# Point mutations in a minibinder against a YgiT-type zinc finger protein

The target was a YgiT-type zinc finger protein from Chloroflexota, possibly just one domain of it.

Target sequence: MGLKEPPRIGKLPPKYIFVLNPYTDARFTRCPGCGKKTKLRKVPLFIHVDPMNPVVLGKTCRYCPDCDLLIVHQDELEVQLAALFAEHDPTLIGNDYLVIGTVERRAWREGMKQPKSIPEMLEHLHDFKEVRTVEVQPAGWYPADEPPIQEKHPTGQRKKRRRRRRR

Starting minibinder: MEEIIKEFYKILDEAYEEYMKGPVSRKLVVKRAKRKMYKLILLNLRKGVISEEEARALSKLVKRLIKEYYKEMKKRRR

The two are predicted to dock like this:
Amino acid sequence: MGLKEPPRIGKLPPKYIFVLNPYTDARFTRCPGCGKKTKLRKVPLFIHVDPMNPVVLGKTCRYCPDCDLLIVHQDELEVQLAALFAEHDPTLIGNDYLVIGTVERRAWREGMKQPKSIPEMLEHLHDFKEVRTVEVQPAGWYPADEPPIQEKHPTGQRKKRRRRRRR
Amino acid sequence: MEEIIKEFYKILDEAYEEYMKGPVSRKLVVKRAKRKMYKLILLNLRKGVISEEEARALSKLVKRLIKEYYKEMKKRRR
């Protein structure tokens, strides 16, 4: 499939290739695309929580500068979301969510002092350049410089992103 | 609001066709479709085309439509 990229929400240039990592045993201290060490980077994530509860959450993520790849660990994100909602609205804990993009840091800091409306915050949104998935292959994750091996593997490792089929 | 709902059906029909033709999982095509529909809601909310109340109503519709399409996909790939 080459699904067309969804329309851009924000007016700002798209920023980051994004992955939500669902595997608790994969931490991506190395980039799945190029194999280089990733950096820790705290970014303000714009997150839609069902049914219509957008939040902005500062999250420390793994980042590869060479690939412009931002990796968020799902388990860590969900712990942070649960903590946020336990304080504000516990009925939201466990609801589906989507990480939509990132927000300009200045707008995020201003919003912590004086809350912004949803449309105001969306004016400061960077859409992601691309959203990718990470998949466990039968032989586990692939090293950055090797093609996938078709064997079952119980441990998740960093997936080497092969040029996905939209090419 | 009517135009947005028409777009929801287009998005879901495309996801259904992709599921029927490709190796992609039901969960993946539905997730991608859900992202497109919520992005459309947020875009129209930013533009002022819909109110927050309308956005909530559309979000509830998305959940219902996703359940219906997911059931249809499940029946076809037994």
């Amino acid at each position: 499939m080459g699904l067309k990229e969804p329309p851009r929400i924000g007016k700002l240039p798209p920023k980051y290739i994004f992955v939500l990592n669902p595997y608790t045993d994969a931490r991506f201290t190395r980039c799945p695309g190029c194999g280089k060490k990733t950096k820790l980077r705290k970014v303000p994530l714009f997150i839609h929580v069902d049914p219509m509860n957008p939040v902005v959450l500062g999250k420390t993520c793994r980042y590869c500068p060479d690939c412009d790849l931002l990796i968020v660990h799902q388990d860590e994100l969900e712990v942070q979301l649960a903590a946020l909602f336990a304080e504000h609205d516990p009925t939201l804990i466990g609801n589906d969510y989507l990480v939509i993009g990132t927000v300009e840091r200045r707008a995020w800091r201003e919003g912590m002092k004086q809350p912004k409306s949803i449309p105001e915050m969306l004016e400061h949104l960077h859409d992601f350049k691309e959203v990718r998935t990470v998949e466990v292959q039968p032989a586990g994750w692939y090293p950055a410089d090797e093609p996938p091996i078709q064997e079952k593997h119980p441990t998740g490792q960093r997936k080497k992103r092969r040029r996905r089929r939209r090419r | 609001m009517e135009e947005i709902i028409k777009e929801f059906y287009k998005i879901l029909d495309e996801a259904y066709e992709e599921y029927m033709k490709g190796p992609v999982s039901r969960k993946l095509v539905v997730k991608r479709a859900k992202r497109k529909m919520y992005k459309l809601i947020l875009l129209n909310l930013r533009k002022g085309v819909i109110s927050e109340e309308e956005a909530r109503a559309l979000s509830k519709l998305v959940k219902r439509l996703i359940k219906e399409y997911y059931k249809e996909m499940k029946k076809r790939r037994r």

All the structures here were computed, and every statement about binding rests on prediction rather than experiment.

## Y38R

Y38, on the binder's second helix, lay against the target's H48 and L98 and hydrogen-bonded to its D50. Replacing it with arginine produced a large predicted loss, so the starting sequence remained the working design.

R38 kept the contact with H48 and formed a salt bridge with D50, but it no longer reached L98. The whole pose shifted: the binder's L42 traded the target's L122 for H48, and other contacts with the target's P6 and E123 disappeared. The likely reason is that this position needs a nonpolar surface against L98, and an ion pair with D50 was a poor substitute.

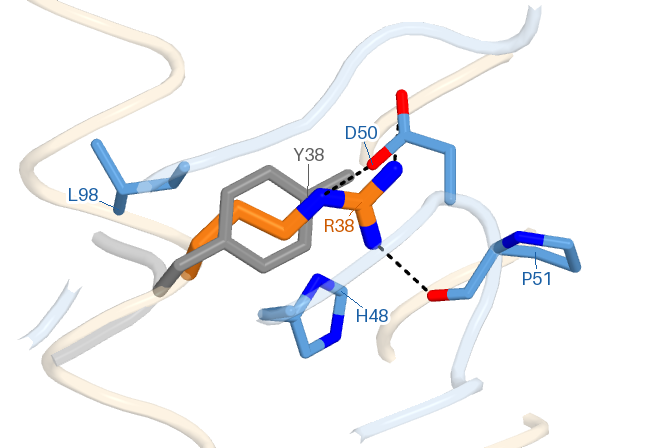
Y38R beside the target's H48, D50, P51 and L98, with the old side chain in gray, the new one in orange and target residues in blue. The close-ups each come from a single predicted structure, whose polar contacts are dashed; a bond that most other predictions lack is treated as absent in the text.

## E52R

On the binder's third helix, E52 rested against the target's I118. This candidate reversed its charge with an arginine. The predicted loss was large, and the mutation was dropped.

The variant could not be placed on the target with confidence, so there were no trustworthy new contacts to examine. A long, positive side chain may be poorly tolerated here, but that is a guess.

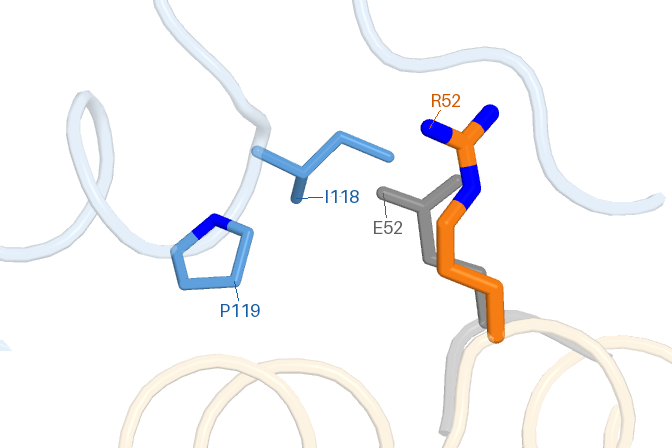
E52R laid onto the earlier design's pose, near the target's I118 and P119.

## K31E

The binder's K31 sat on the second helix and had no consistent partner on the target. Changing it to glutamate gave a clear predicted gain, and this candidate became the working design.

E31 had no consistent partner either, and the differences appeared elsewhere. The binder's K39 gained a hydrogen bond to the backbone of the target's P7, and the binder's R56 and K60 settled against the target's P51. Meanwhile, binder K34 lost its salt bridge to target D50, and binder L45 left target P119.

Direct contacts do not explain the gain. This helix is crowded with lysines and arginines, so an acidic residue may have eased repulsion along it and helped it sit better.

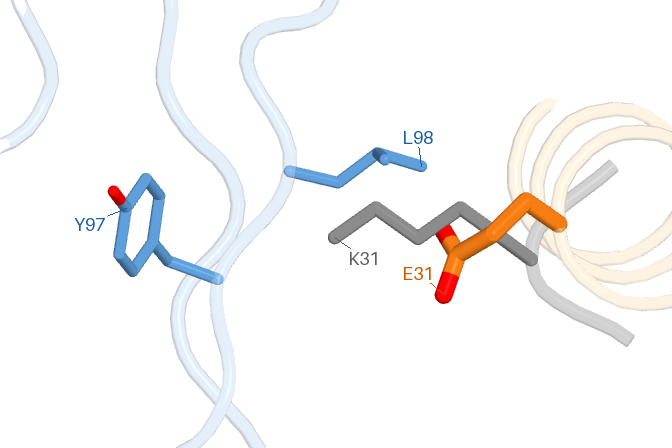
K31E shown with the target's Y97 and L98.

## R46M

R46, on the binder's second helix, hydrogen-bonded to the backbone of the target's I9 and formed a salt bridge with E123. It also lay against L122, E123 and K11, despite sharing a positive charge with that lysine. Methionine in its place brought a large predicted loss and was not kept.

M46 touched the target's P119 and L122 but made neither polar bond. The binder's L42 also lost the target's I100 and L122, and K39 lost its hydrogen bond to the target's P7. Methionine is long and flexible but has no charged, hydrogen-bonding tip, which was probably what tied this end of the helix to the target.

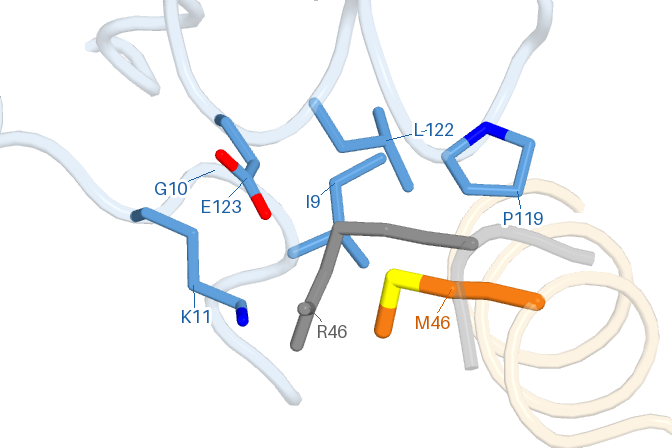
R46M among the target's I9, G10, K11, P119, L122 and E123.

## I41V

The binder's I41, also on the second helix, only grazed the target's M52. Shortening it to valine left predicted binding essentially unchanged, and the working design kept its isoleucine.

V41 made no lasting contact with the target. Elsewhere, binder L45 regained target P119, while binder S59 lost its close fit against target P51. The methyl group that was removed apparently contributed little to the interface.

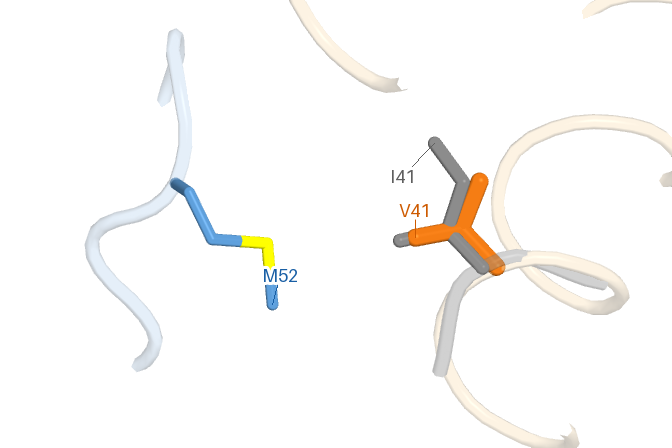
I41V next to the target's M52.

## R46Q

This candidate put glutamine in place of the binder's R46, which bonded to the target's I9 backbone and E123 and lay against K11 and L122. A large predicted loss followed, and the arginine stayed.

Q46 retained only the contact with L122. Once again the binder's K39 lost its bond to the target's P7 and L42 lost the target's L122, and this time binder E52 also left target I118. Glutamine can donate hydrogen bonds, but it is shorter than arginine and neutral. Polarity alone seems insufficient without the reach and charge to engage both I9 and E123.

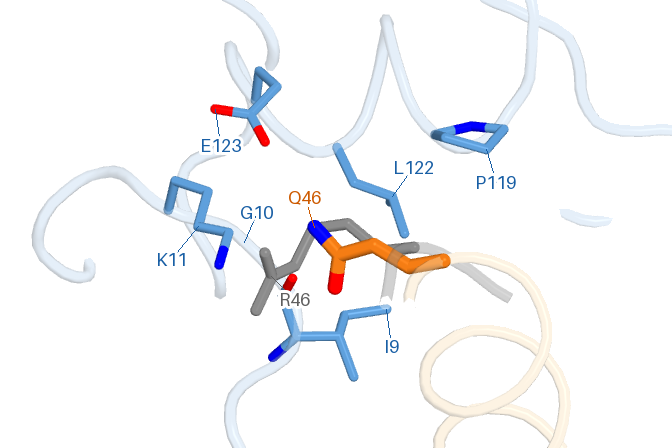
R46Q with the target's I9, G10, K11, P119, L122 and E123 around it.

## L28N

L28, early in the binder's second helix, made only glancing contact with the target's T133. With asparagine there, the prediction showed no real gain or loss, and the mutation was not carried forward.

N28 brushed the target's T133, A144 and D145, and the binder's K39 picked up a contact with the target's P6. Since a nonpolar and a polar residue did about equally well, position 28 probably lies at the rim of the interface.

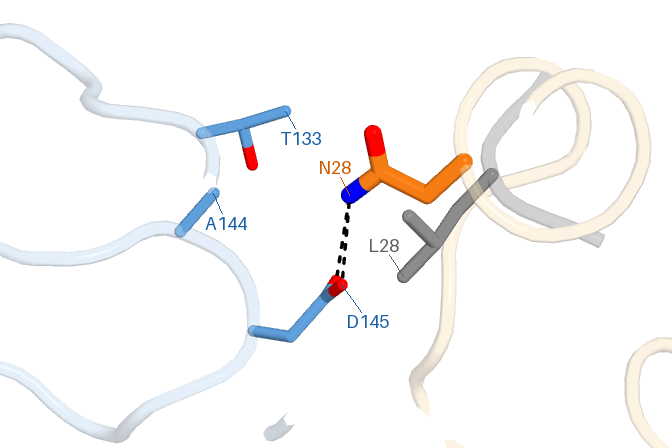
L28N near the target's T133, A144 and D145.

## E52N

Here the binder's E52, which leaned on the target's I118, became asparagine. Predicted binding held about level, so the working design stayed as it was.

The shorter N52 only just reached I118, and binder K39 again added a contact with target P6. Neither the negative charge nor a snug fit against I118 appeared essential. That suggests the earlier trouble came from introducing arginine, more than from removing glutamate.

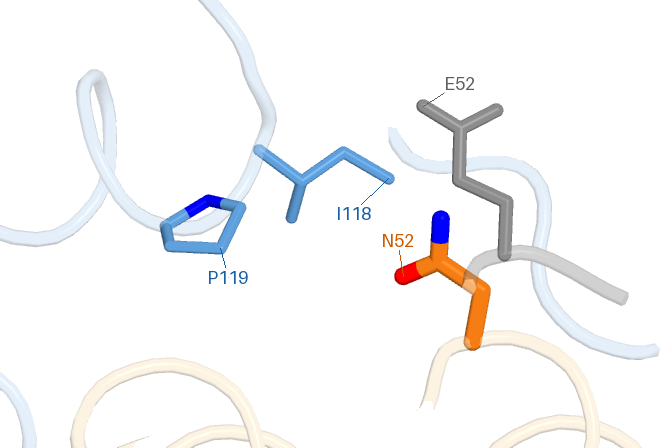
E52N beside the target's I118 and P119.

## L43W

In the working design, the binder's L43 on the second helix sat against the target's I9. Enlarging it to tryptophan caused a clear predicted loss, and leucine was retained.

W43 touched both I9 and P7 on the target, so the contacts alone do not account for the loss. Perhaps the rigid indole ring fitted awkwardly against this loop. Touching more of the target did not make for a better prediction.

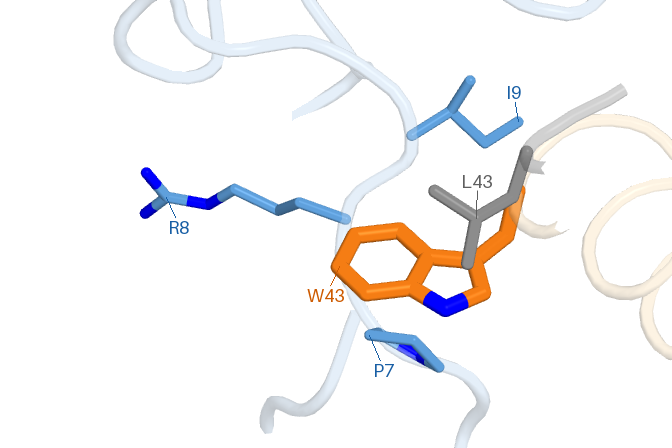
L43W alongside the target's P7, R8 and I9.

## R46H

Histidine was tried in place of the binder's R46, the partner of the target's I9 backbone, K11, L122 and E123. The result was a large predicted loss, which left the working design untouched.

Like methionine, H46 contacted the target's P119 and L122 and made neither polar bond. Binder K39 gained target I100, but L42 lost the target's L122, and both L45 and E52 came away from the target's I118. Histidine is short and mostly uncharged at neutral pH.

Methionine, glutamine and histidine all gave up the bonds to I9 and E123, and all cost L42 its contact with L122. The arginine therefore probably also held its nonpolar neighbor in position.

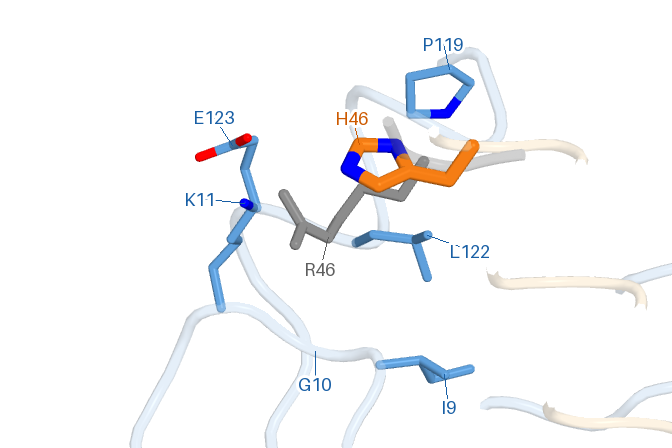
R46H in the setting of the target's I9, G10, K11, P119, L122 and E123.

## K39A

The binder's K39, in the second helix, lay along the target's P7 and I9, hydrogen-bonded to the P7 backbone and formed a salt bridge with D127. Cutting it back to alanine made little difference to predicted binding, and the mutation was not adopted.

A39 still touched P7 and I9, though both polar bonds were gone. The binder's K36 gained a contact with the target's K4, and L45 returned to the target's P119. Either these additions compensated or the lysine's bonds were worth little, as is common for bonds exposed to water.

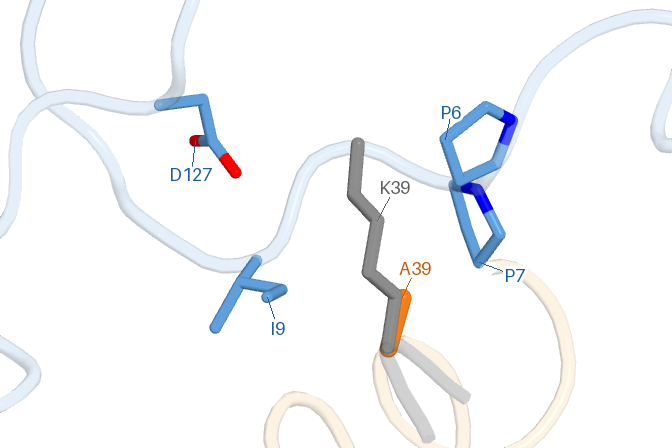
K39A with the target's P6, P7, I9 and D127.

## Y38I

This candidate replaced the binder's Y38 with isoleucine, removing the ring that met the target's H48 and L98 and the hydroxyl that bonded to D50. It delivered a clear predicted gain and became the working design, with K31E still in place.

I38 kept both H48 and L98 and made no bond to D50. That aspartate regained its salt bridge with the binder's K34 and lost one with the binder's K63. Binder K36 also gained a hydrogen bond to the backbone of target K4, and binder L45 contacted target P119.

Arginine had bonded to D50, lost L98 and fared badly, while isoleucine did the reverse. The best inference is that nonpolar contact matters most here, and a compact side chain may let the helix seat better than tyrosine did.

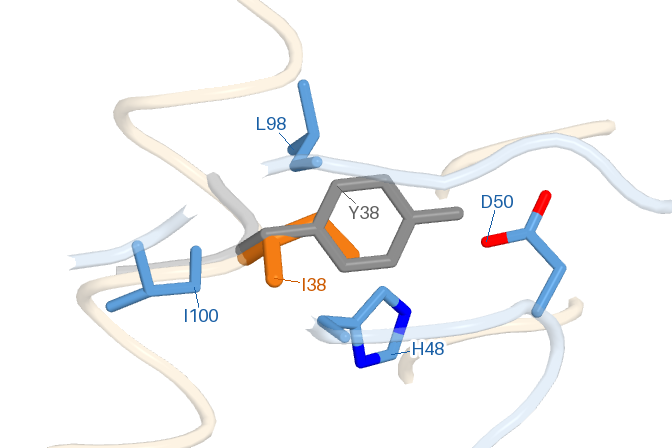
Y38I among the target's H48, D50, L98 and I100.

## R56M

R56, on the binder's third helix, lay against the target's P51 and M52 and hydrogen-bonded to the M52 backbone. Methionine yielded neither a predicted gain nor a loss to speak of, so the arginine remained.

M56 preserved the contacts with P51 and M52 without the hydrogen bond, while binder E52 slipped off target I118. This arginine probably contributed mainly through its nonpolar stem, which methionine could mimic.

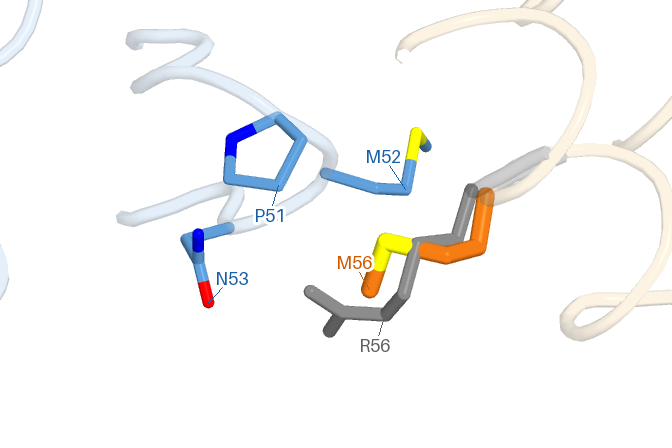
R56M beside the target's P51, M52 and N53.

## K36R

On the binder's second helix, K36 touched the target's L3 and P6 and hydrogen-bonded to the backbone of K4. The conservative change to arginine left the prediction about where it was and was not kept.

R36 still met L3 and P6 but lacked the backbone bond. Both residues have a long hydrocarbon stem, which may be all that this patch required.

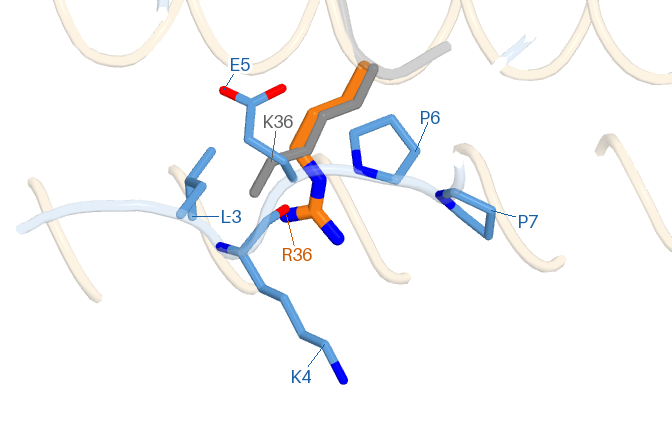
K36R along the target's L3, K4, E5, P6 and P7.

## E14R

E14, on the binder's first helix, touched G2 at the start of the target chain. After a charge reversal to arginine, predicted binding was much the same, and the working design kept the glutamate.

R14 hydrogen-bonded to the backbones of the target's M1 and G2 and lay against M1 and K4, bringing its positive charge close to that lysine. Binder K10 and L40 also gained contacts with target G2 and P7, respectively. Repulsion from K4 may have offset the additions, or bonds to a probably mobile chain end may count for little.

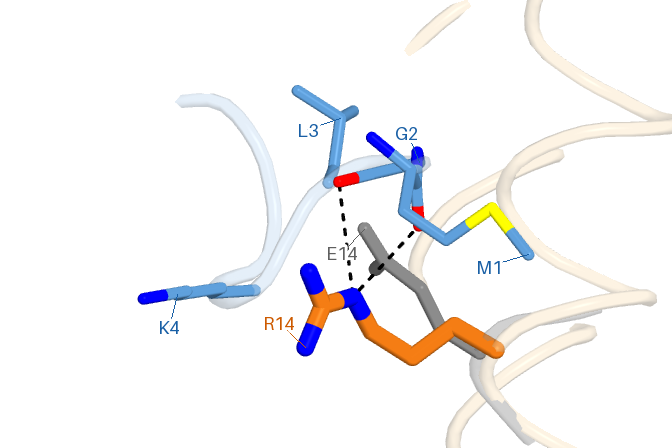
E14R near the target's M1, G2, L3 and K4.

## The resulting design

The best design carried K31E and Y38I. It showed a predicted gain over the start, and its interface was modelled with confidence.

Final minibinder: MEEIIKEFYKILDEAYEEYMKGPVSRKLVVERAKRKMIKLILLNLRKGVISEEEARALSKLVKRLIKEYYKEMKKRRR

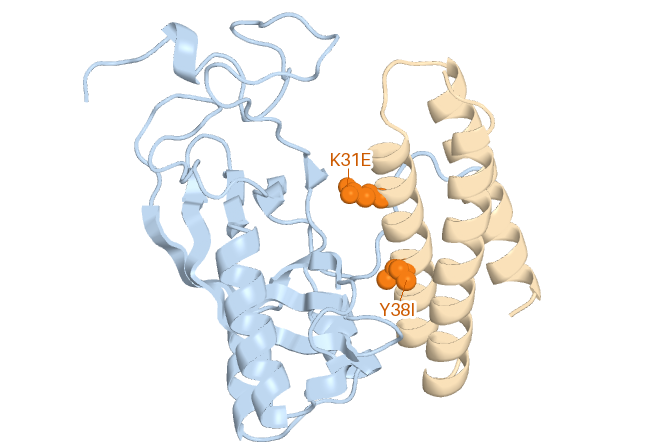
The final complex, with the target in pale blue, the binder in pale orange and the side chains that differ from the start as orange spheres.

## What this target wants from a binder

The predictions favor an interface carried by the binder's second helix. Position 46 needs arginine, among the residues tried, to reach the target's I9 backbone and E123. Position 38 favors a compact nonpolar residue such as isoleucine against the target's H48 and L98. Leucine is preferred to tryptophan at 43, beside the target's I9, and glutamate to lysine at 31, apparently for indirect reasons.

Other contacts are present in the model but were not tested by mutation. The binder's L42 meets the target's I9, M52, I100 and L122, and L45 covers I118 and P119. Binder K34 pairs with target D50 and D96, and binder R35 bonds to the backbone of target V99.

The third helix covers the target's P51 and M52, where a long side chain with a nonpolar stem appears sufficient at position 56. Binder positions 14, 28, 36, 39 and 41 each tolerated the substitution tried, as did 52 with asparagine. The predictions argue against replacing R46, putting arginine at 38 or 52, and adding a bulky ring at 43.